User: What surface does this minibinder cover on its target, a Transposase IS200-like domain-containing protein?

Target: MADFWDAWSLFMAMAYFITFTTYGTWLHGTEKGMGSVDRKNNIHGQPFVESDANRMNQSRSSMSQPPYVLDAPQRRIVLDGLVSLCREKAWTLHAAHVRSNHMHLVVTADREAGRLMSDLKARASRDLTRAGFDFVGRTRWTRHGSTRHLFDMAAVADKIDYTLNEQGQRMACYDAREQSP

Starting binder: DDDDDDFFDFEELDALGEDEKFNLFFYWVAVSRLSDSEWDEAFELFLDGDYEEFLRLVRAKAA

A model of the two together, with the target as the first chain:
Amino acid sequence: MADFWDAWSLFMAMAYFITFTTYGTWLHGTEKGMGSVDRKNNIHGQPFVESDANRMNQSRSSMSQPPYVLDAPQRRIVLDGLVSLCREKAWTLHAAHVRSNHMHLVVTADREAGRLMSDLKARASRDLTRAGFDFVGRTRWTRHGSTRHLFDMAAVADKIDYTLNEQGQRMACYDAREQSP
Amino acid sequence: DDDDDDFFDFEELDALGEDEKFNLFFYWVAVSRLSDSEWDEAFELFLDGDYEEFLRLVRAKAA
């Protein structure tokens, strides 16, 4: 790699580190639930008291939709679709890891970071719908996310490693370094 | 930290898998009234593992 004198490469990030999450907004009886979070009961993603099913049903009725969680087939569908999207757009996907409620990608693209993240979410949603998952109009992702610019090769390598190796047991992963043309 | 009687134990938080940590993130931001920029700030703190500052931010907005 001897392109260090390319001035345009010096103005642009070498890659983005992108993290976004599934839709997980909970209504837990806001007046009752704020400040009453039980530390031990929050570990499993069910942060509300289930002993009052009627209040919980009313709170769920005021939510737009329940939290979204990806199972193993859905994670594979999403990953494969994001890999394909990057190939279609000539974006270089260095690594990706799709988890049950979030995902990380390290990707080089000449696209504004927020639009890149929106494209990734849109493709993931399209592929899940085409595979027959979820009712029409299902909200799958938060509107938020993290897009960090990675400006040198050490930073890129650090985030590839974080994406692949620092998430616990691997789920649906892509590692460009292990792919054969 | 004198008012942290309902605060999560950091060692228990570090022992969680990443997916469980994100579930806790979702819960706390859902009970907070964060602007878009505050949500993004909280998310960056959470991603960096700065849970003490994350909780201070979300608690300040939940009150």

Advisor: It covers a patch of strands bearing target T19, T21, H102, S146 and R148, plus neighbouring loops around R99 and H144. All structures and binding effects here are model predictions, with nothing measured experimentally.

User: What does F26→E do? This phenylalanine in binder helix 2 lies against target T21, G24 and W26.

Advisor: It is expected to reduce affinity. The glutamate hydrogen-bonds to target T21 and still touches W26, but the binder shifts. A charged group probably replaces the ring's broad packing surface poorly.

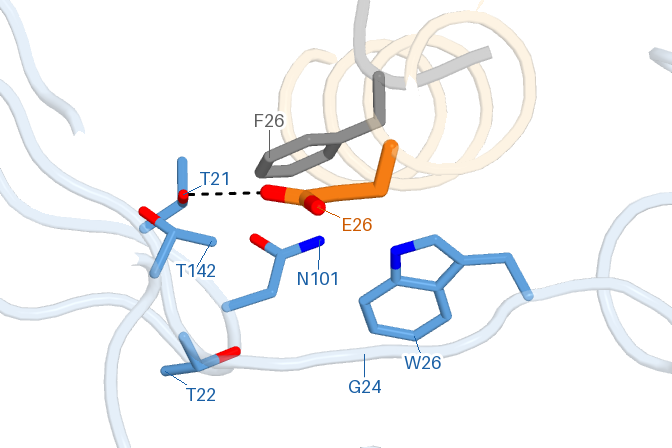
F26→E near target T21, G24 and W26, with the old side chain gray, the new one orange and target residues blue. These views use one predicted model apiece and draw its polar contacts as dashes; some don't hold up in repeat predictions, and the text doesn't count them.

User: And L47→M, in helix 3, where the leucine touches target T19?

Advisor: This is expected to hurt, so the start remains the incumbent, the best design so far. Methionine reaches target F17, H104 and Y162 as well as T19, while binder D19 stops packing against target R99. That loss, or methionine's flexibility, may outweigh the extra reach.

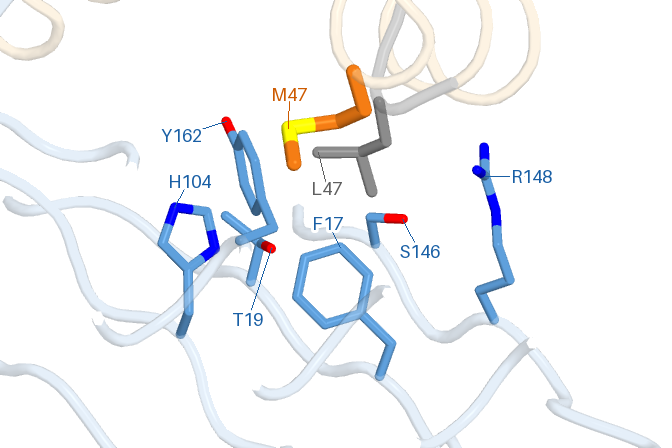
L47→M near target F17, T19, H104 and Y162.

User: What about E20→A? This helix 2 glutamate has no lasting contact with the target.

Advisor: The mutation is expected to enhance affinity, and the variant becomes the incumbent. Alanine makes no lasting contact either, though the binder repositions. It may stabilize the helix or ease repulsion within this very acidic binder.

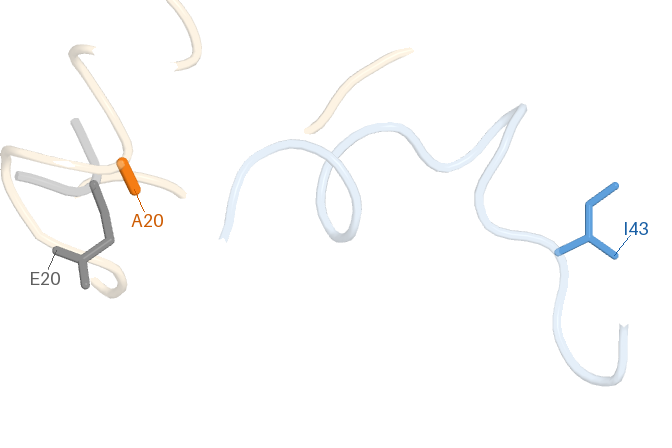
E20→A with target I43.

User: With A20 kept, how does F43→Y fare? The helix 3 ring rests on target T19, T21, G145 and S146.

Advisor: It is expected to hurt badly. The variant cannot be placed reliably on the target, so its contacts are unknown. Perhaps the site has no room for the added hydroxyl.

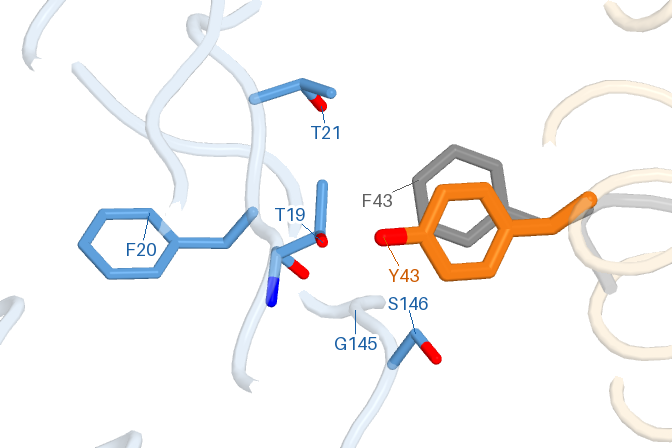
F43→Y laid onto the earlier pose, near target T19, T21, G145 and S146.

User: And F22→I, in helix 2, where the ring meets target T19, T21 and H102?

Advisor: Expect a large reduction in affinity. Isoleucine touches target N101 and H102 but misses both threonines, and binder F43 also loses target T21. A shorter, branched side chain seems unable to span the strands.

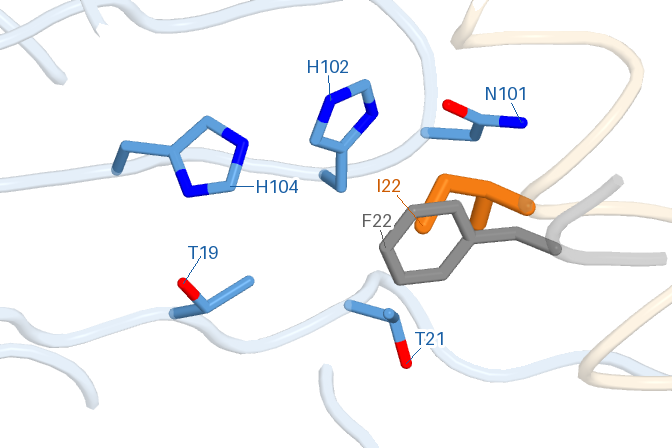
F22→I near target T19, T21, N101 and H102.

User: Binder W39, in helix 3, leans on target H144. What happens with W39→L?

Advisor: That is expected to reduce affinity sharply. Leucine still touches H144, but the binder moves, and its D19, Y27 and F43 lose packing with target R99, M34 and T21, respectively. Tryptophan's bulk may brace the wider interface.

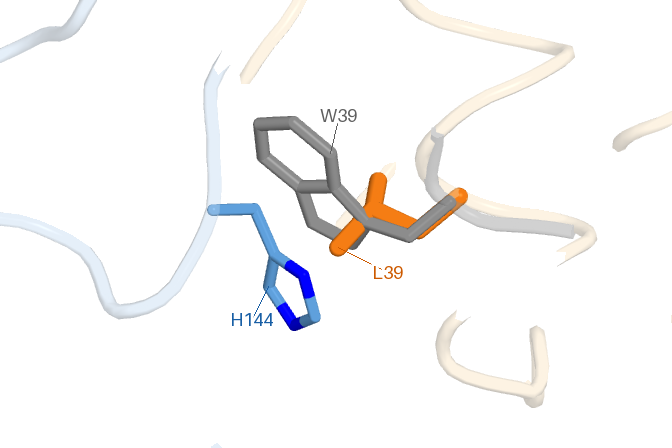
W39→L beside target H144, with the old binder laid onto the new pose.

User: What of A63→R, at the binder's C-terminus, where alanine has no stable target partner?

Advisor: It is expected to help, and joins A20 in the incumbent. Arginine finds no stable partner either, but in the adjusted pose binder E18 forms a backbone-to-backbone hydrogen bond with target Q167, and binder F26 meets target N101. The benefit appears indirect, possibly through reduced negative charge.

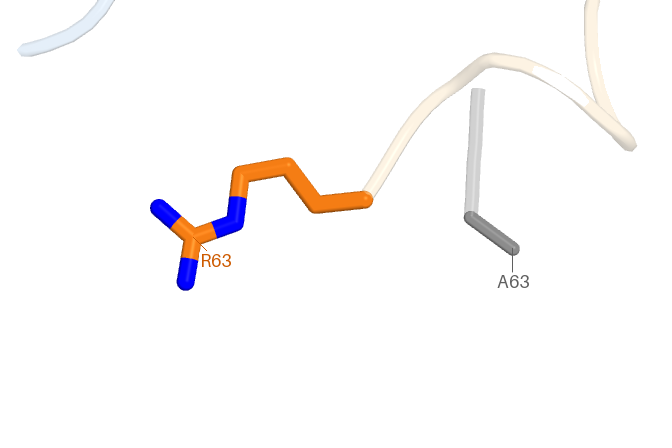
A63→R, with no target residue close enough to draw.

User: On this new background, what does F43→Y do to the ring lying on target T19, T21, G145 and S146?

Advisor: Again it is expected to hurt severely, and no trustworthy placement emerges. The repeat suggests that the hydroxyl itself is the problem.

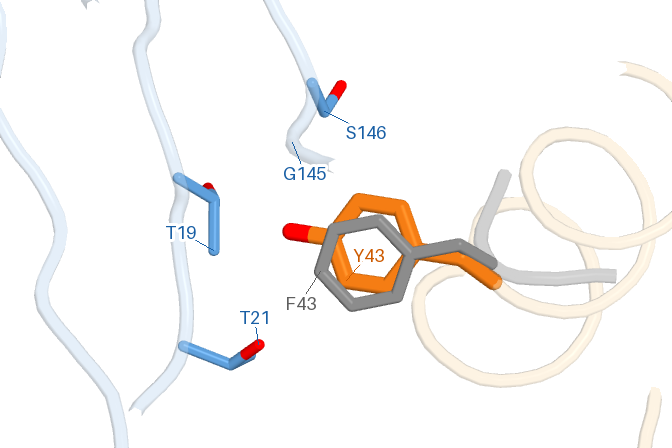
F43→Y laid onto the earlier pose, beside target T19, T21, G145 and S146.

User: How about V31→L? This helix 2 valine holds no steady target contact.

Advisor: Reduced affinity is expected. Leucine gains no steady contact, and the binder shifts: its F26 trades target N101 for T142, and its E18 loses the backbone bond to target Q167. The larger side chain may alter how the helix sits.

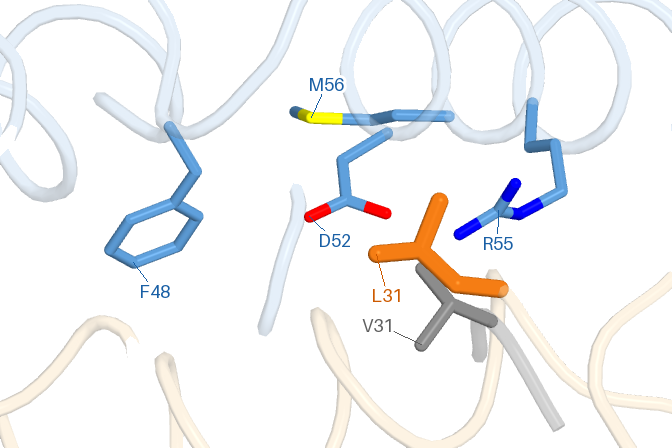
V31→L with target F48, D52, R55 and M56.

User: And D3→F, in the binder's N-terminal tail, where aspartate does not engage the target?

Advisor: Affinity is expected to stay about the same, so the incumbent stands. Phenylalanine also stays unengaged. Binder E18 loses a hydrogen bond to target Y162, apparently at little cost.

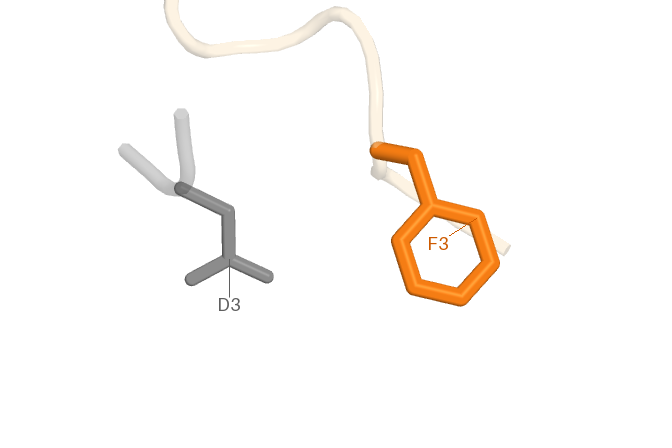
D3→F, with the old binder laid onto the new pose and no target residue nearby.

User: What about A62→R? This alanine in the C-terminal loop lacks a regular target partner.

Advisor: It is expected to make little difference and is not kept. The arginine sits near target R55, a like charge. Binder F8 gains packing with target R39, while binder E18 and F26 lose their links to target Y162 and N101. These effects may cancel.

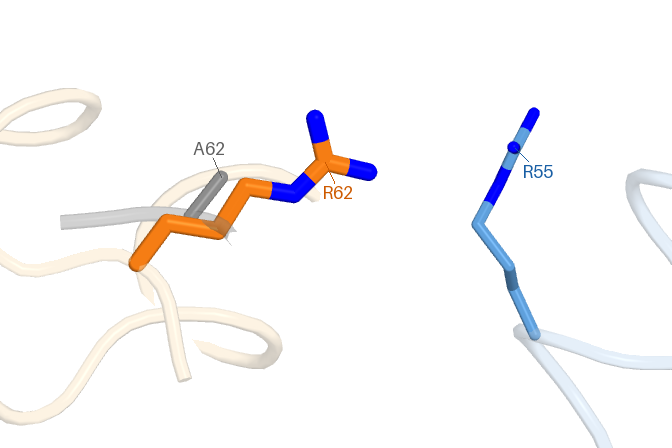
A62→R near target R55.

User: Binder Y27, in helix 2, only grazes target W26 and M34. What does Y27→N do?

Advisor: It is expected to reduce affinity greatly. Asparagine keeps no steady contact, and the shifted binder loses E18's backbone bond to target Q167 and F26's packing against target N101. Tyrosine's light contacts do not explain so large an effect.

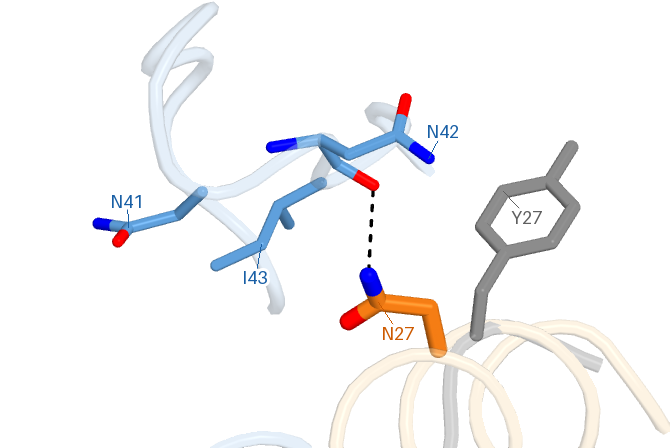
Y27→N near target N41, N42 and I43, with the old binder laid onto the new pose.

User: And D2→E, at another tail position with no firm hold on the target?

Advisor: No real change in affinity is expected, and D2 stays. Glutamate preserves the charge and likewise finds no partner, which may be why. Binder E18 again loses its hydrogen bond to target Y162.

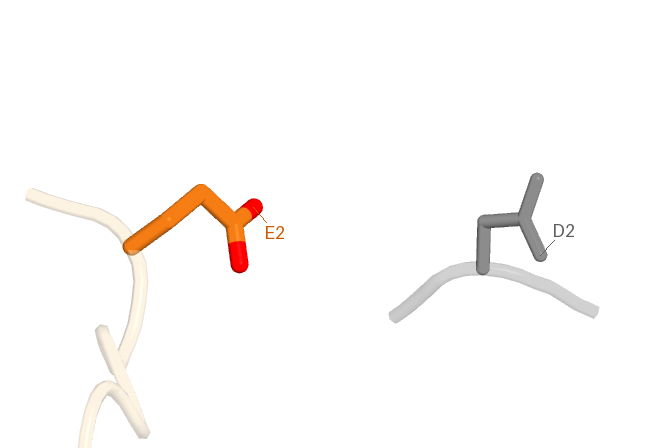
D2→E, with the old binder laid onto the new pose and no target residue nearby.

User: In the incumbent, binder F26 touches target T21, T25 and N101. How does F26→N fare?

Advisor: This mutation is expected to hurt. Asparagine hydrogen-bonds to target T21 and the backbone of T22 and G24, and touches T25. However, binder E18 loses its backbone bond and binder D19 its packing with target N101. As with glutamate, polar bonds seem not to repay the lost ring.

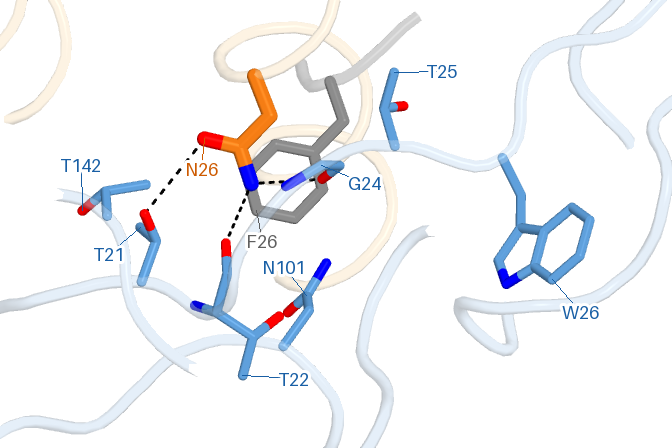
F26→N near target T21, T22, G24, T25 and N101.

User: What about Y27→D, replacing the tyrosine that brushes target W26 and M34?

Advisor: A steep reduction in affinity is expected. Aspartate only skims target W26 and H28, and the same E18 and F26 contacts vanish as with Y27→N. Both replacements are small, polar and poor helix formers, so tyrosine may support the binder's own structure.

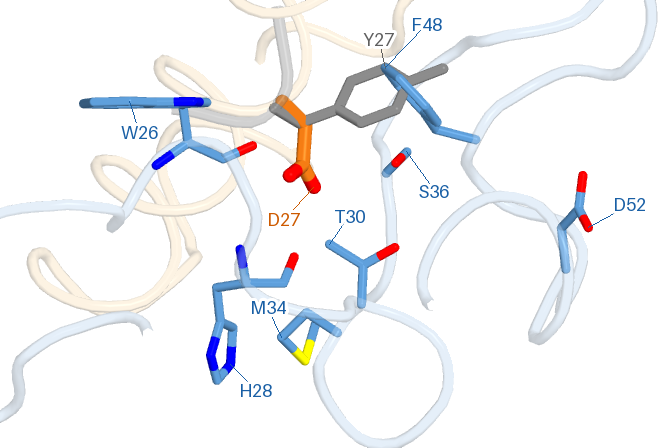
Y27→D near target W26, H28 and M34.

User: And F26→T, back at the ring against target T21, T25 and N101?

Advisor: It is expected to hurt greatly. Threonine touches only target G24, with the same losses at binder E18 and D19 as for F26→N. It offers neither the ring's coverage nor the hydrogen bond to T21 that may cushion glutamate and asparagine.

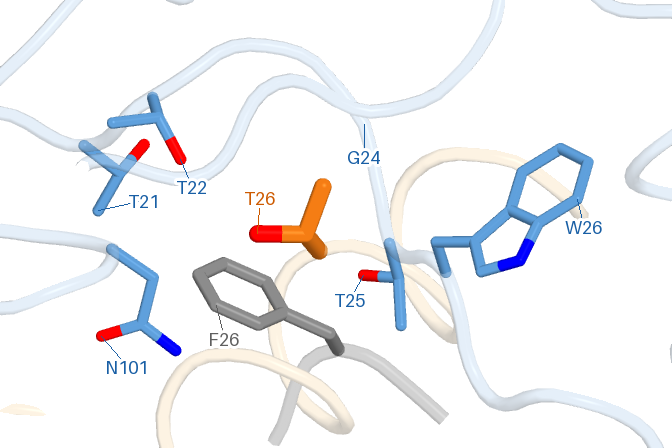
F26→T near target T21, G24, T25 and N101.

User: What does D36→L do? This helix 3 aspartate forms a salt bridge with target R143 and touches H144.

Advisor: It is expected to reduce affinity substantially. Leucine retains the H144 contact but cannot pair with R143. Binder F26 moves from target N101 to T142, and binder E18 loses its backbone bond. The salt bridge probably anchors this end of the helix.

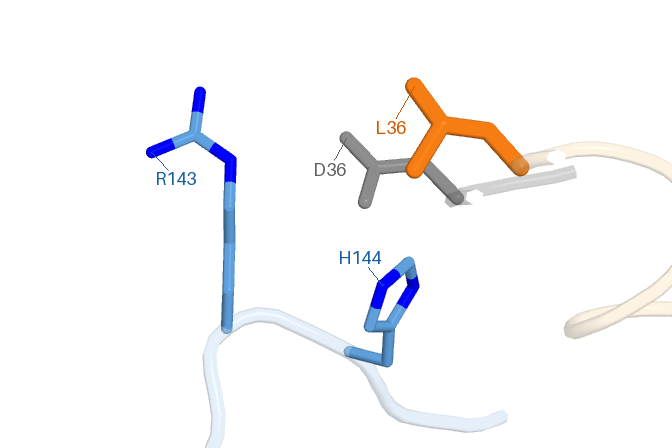
D36→L beside target R143 and H144.

User: Which design is best overall?

Advisor: The one carrying E20→A and A63→R, which together are expected to enhance affinity greatly over the start. Its interface is confidently predicted, though neither new residue steadily touches the target.

Final binder: DDDDDDFFDFEELDALGEDAKFNLFFYWVAVSRLSDSEWDEAFELFLDGDYEEFLRLVRAKAR

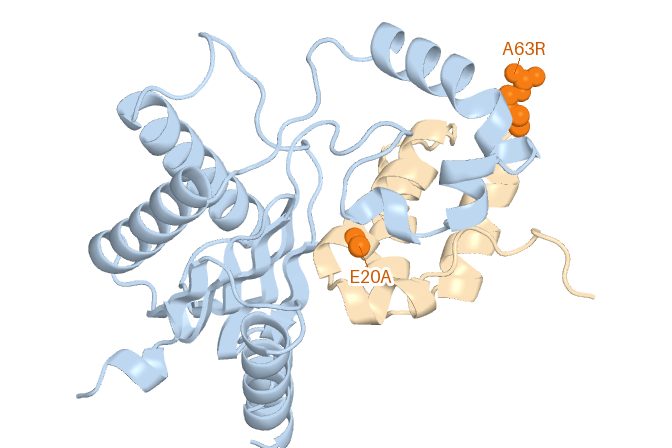
The final complex, with the target pale blue, the binder pale orange, and the side chains from E20→A and A63→R as orange spheres.

User: So what does this target want from a binder?

Advisor: The predictions favor phenylalanines at binder positions 22, 26 and 43, gathered around target T21, with tryptophan at 39 against target H144 and aspartate at 36 facing target R143. They also favor keeping binder Y27, V31 and L47. Binder D19 pairs with target R99, and binder E44 and D48 with target R148, although no variant tests those positions.

Away from the interface, the predictions favor alanine at 20 and arginine at 63, but making the binder less negative does not help everywhere. They argue against shrinking the aromatic residues, adding a hydroxyl at 43 or giving up the salt bridge at 36, and against assuming that extra contacts alone make a better design.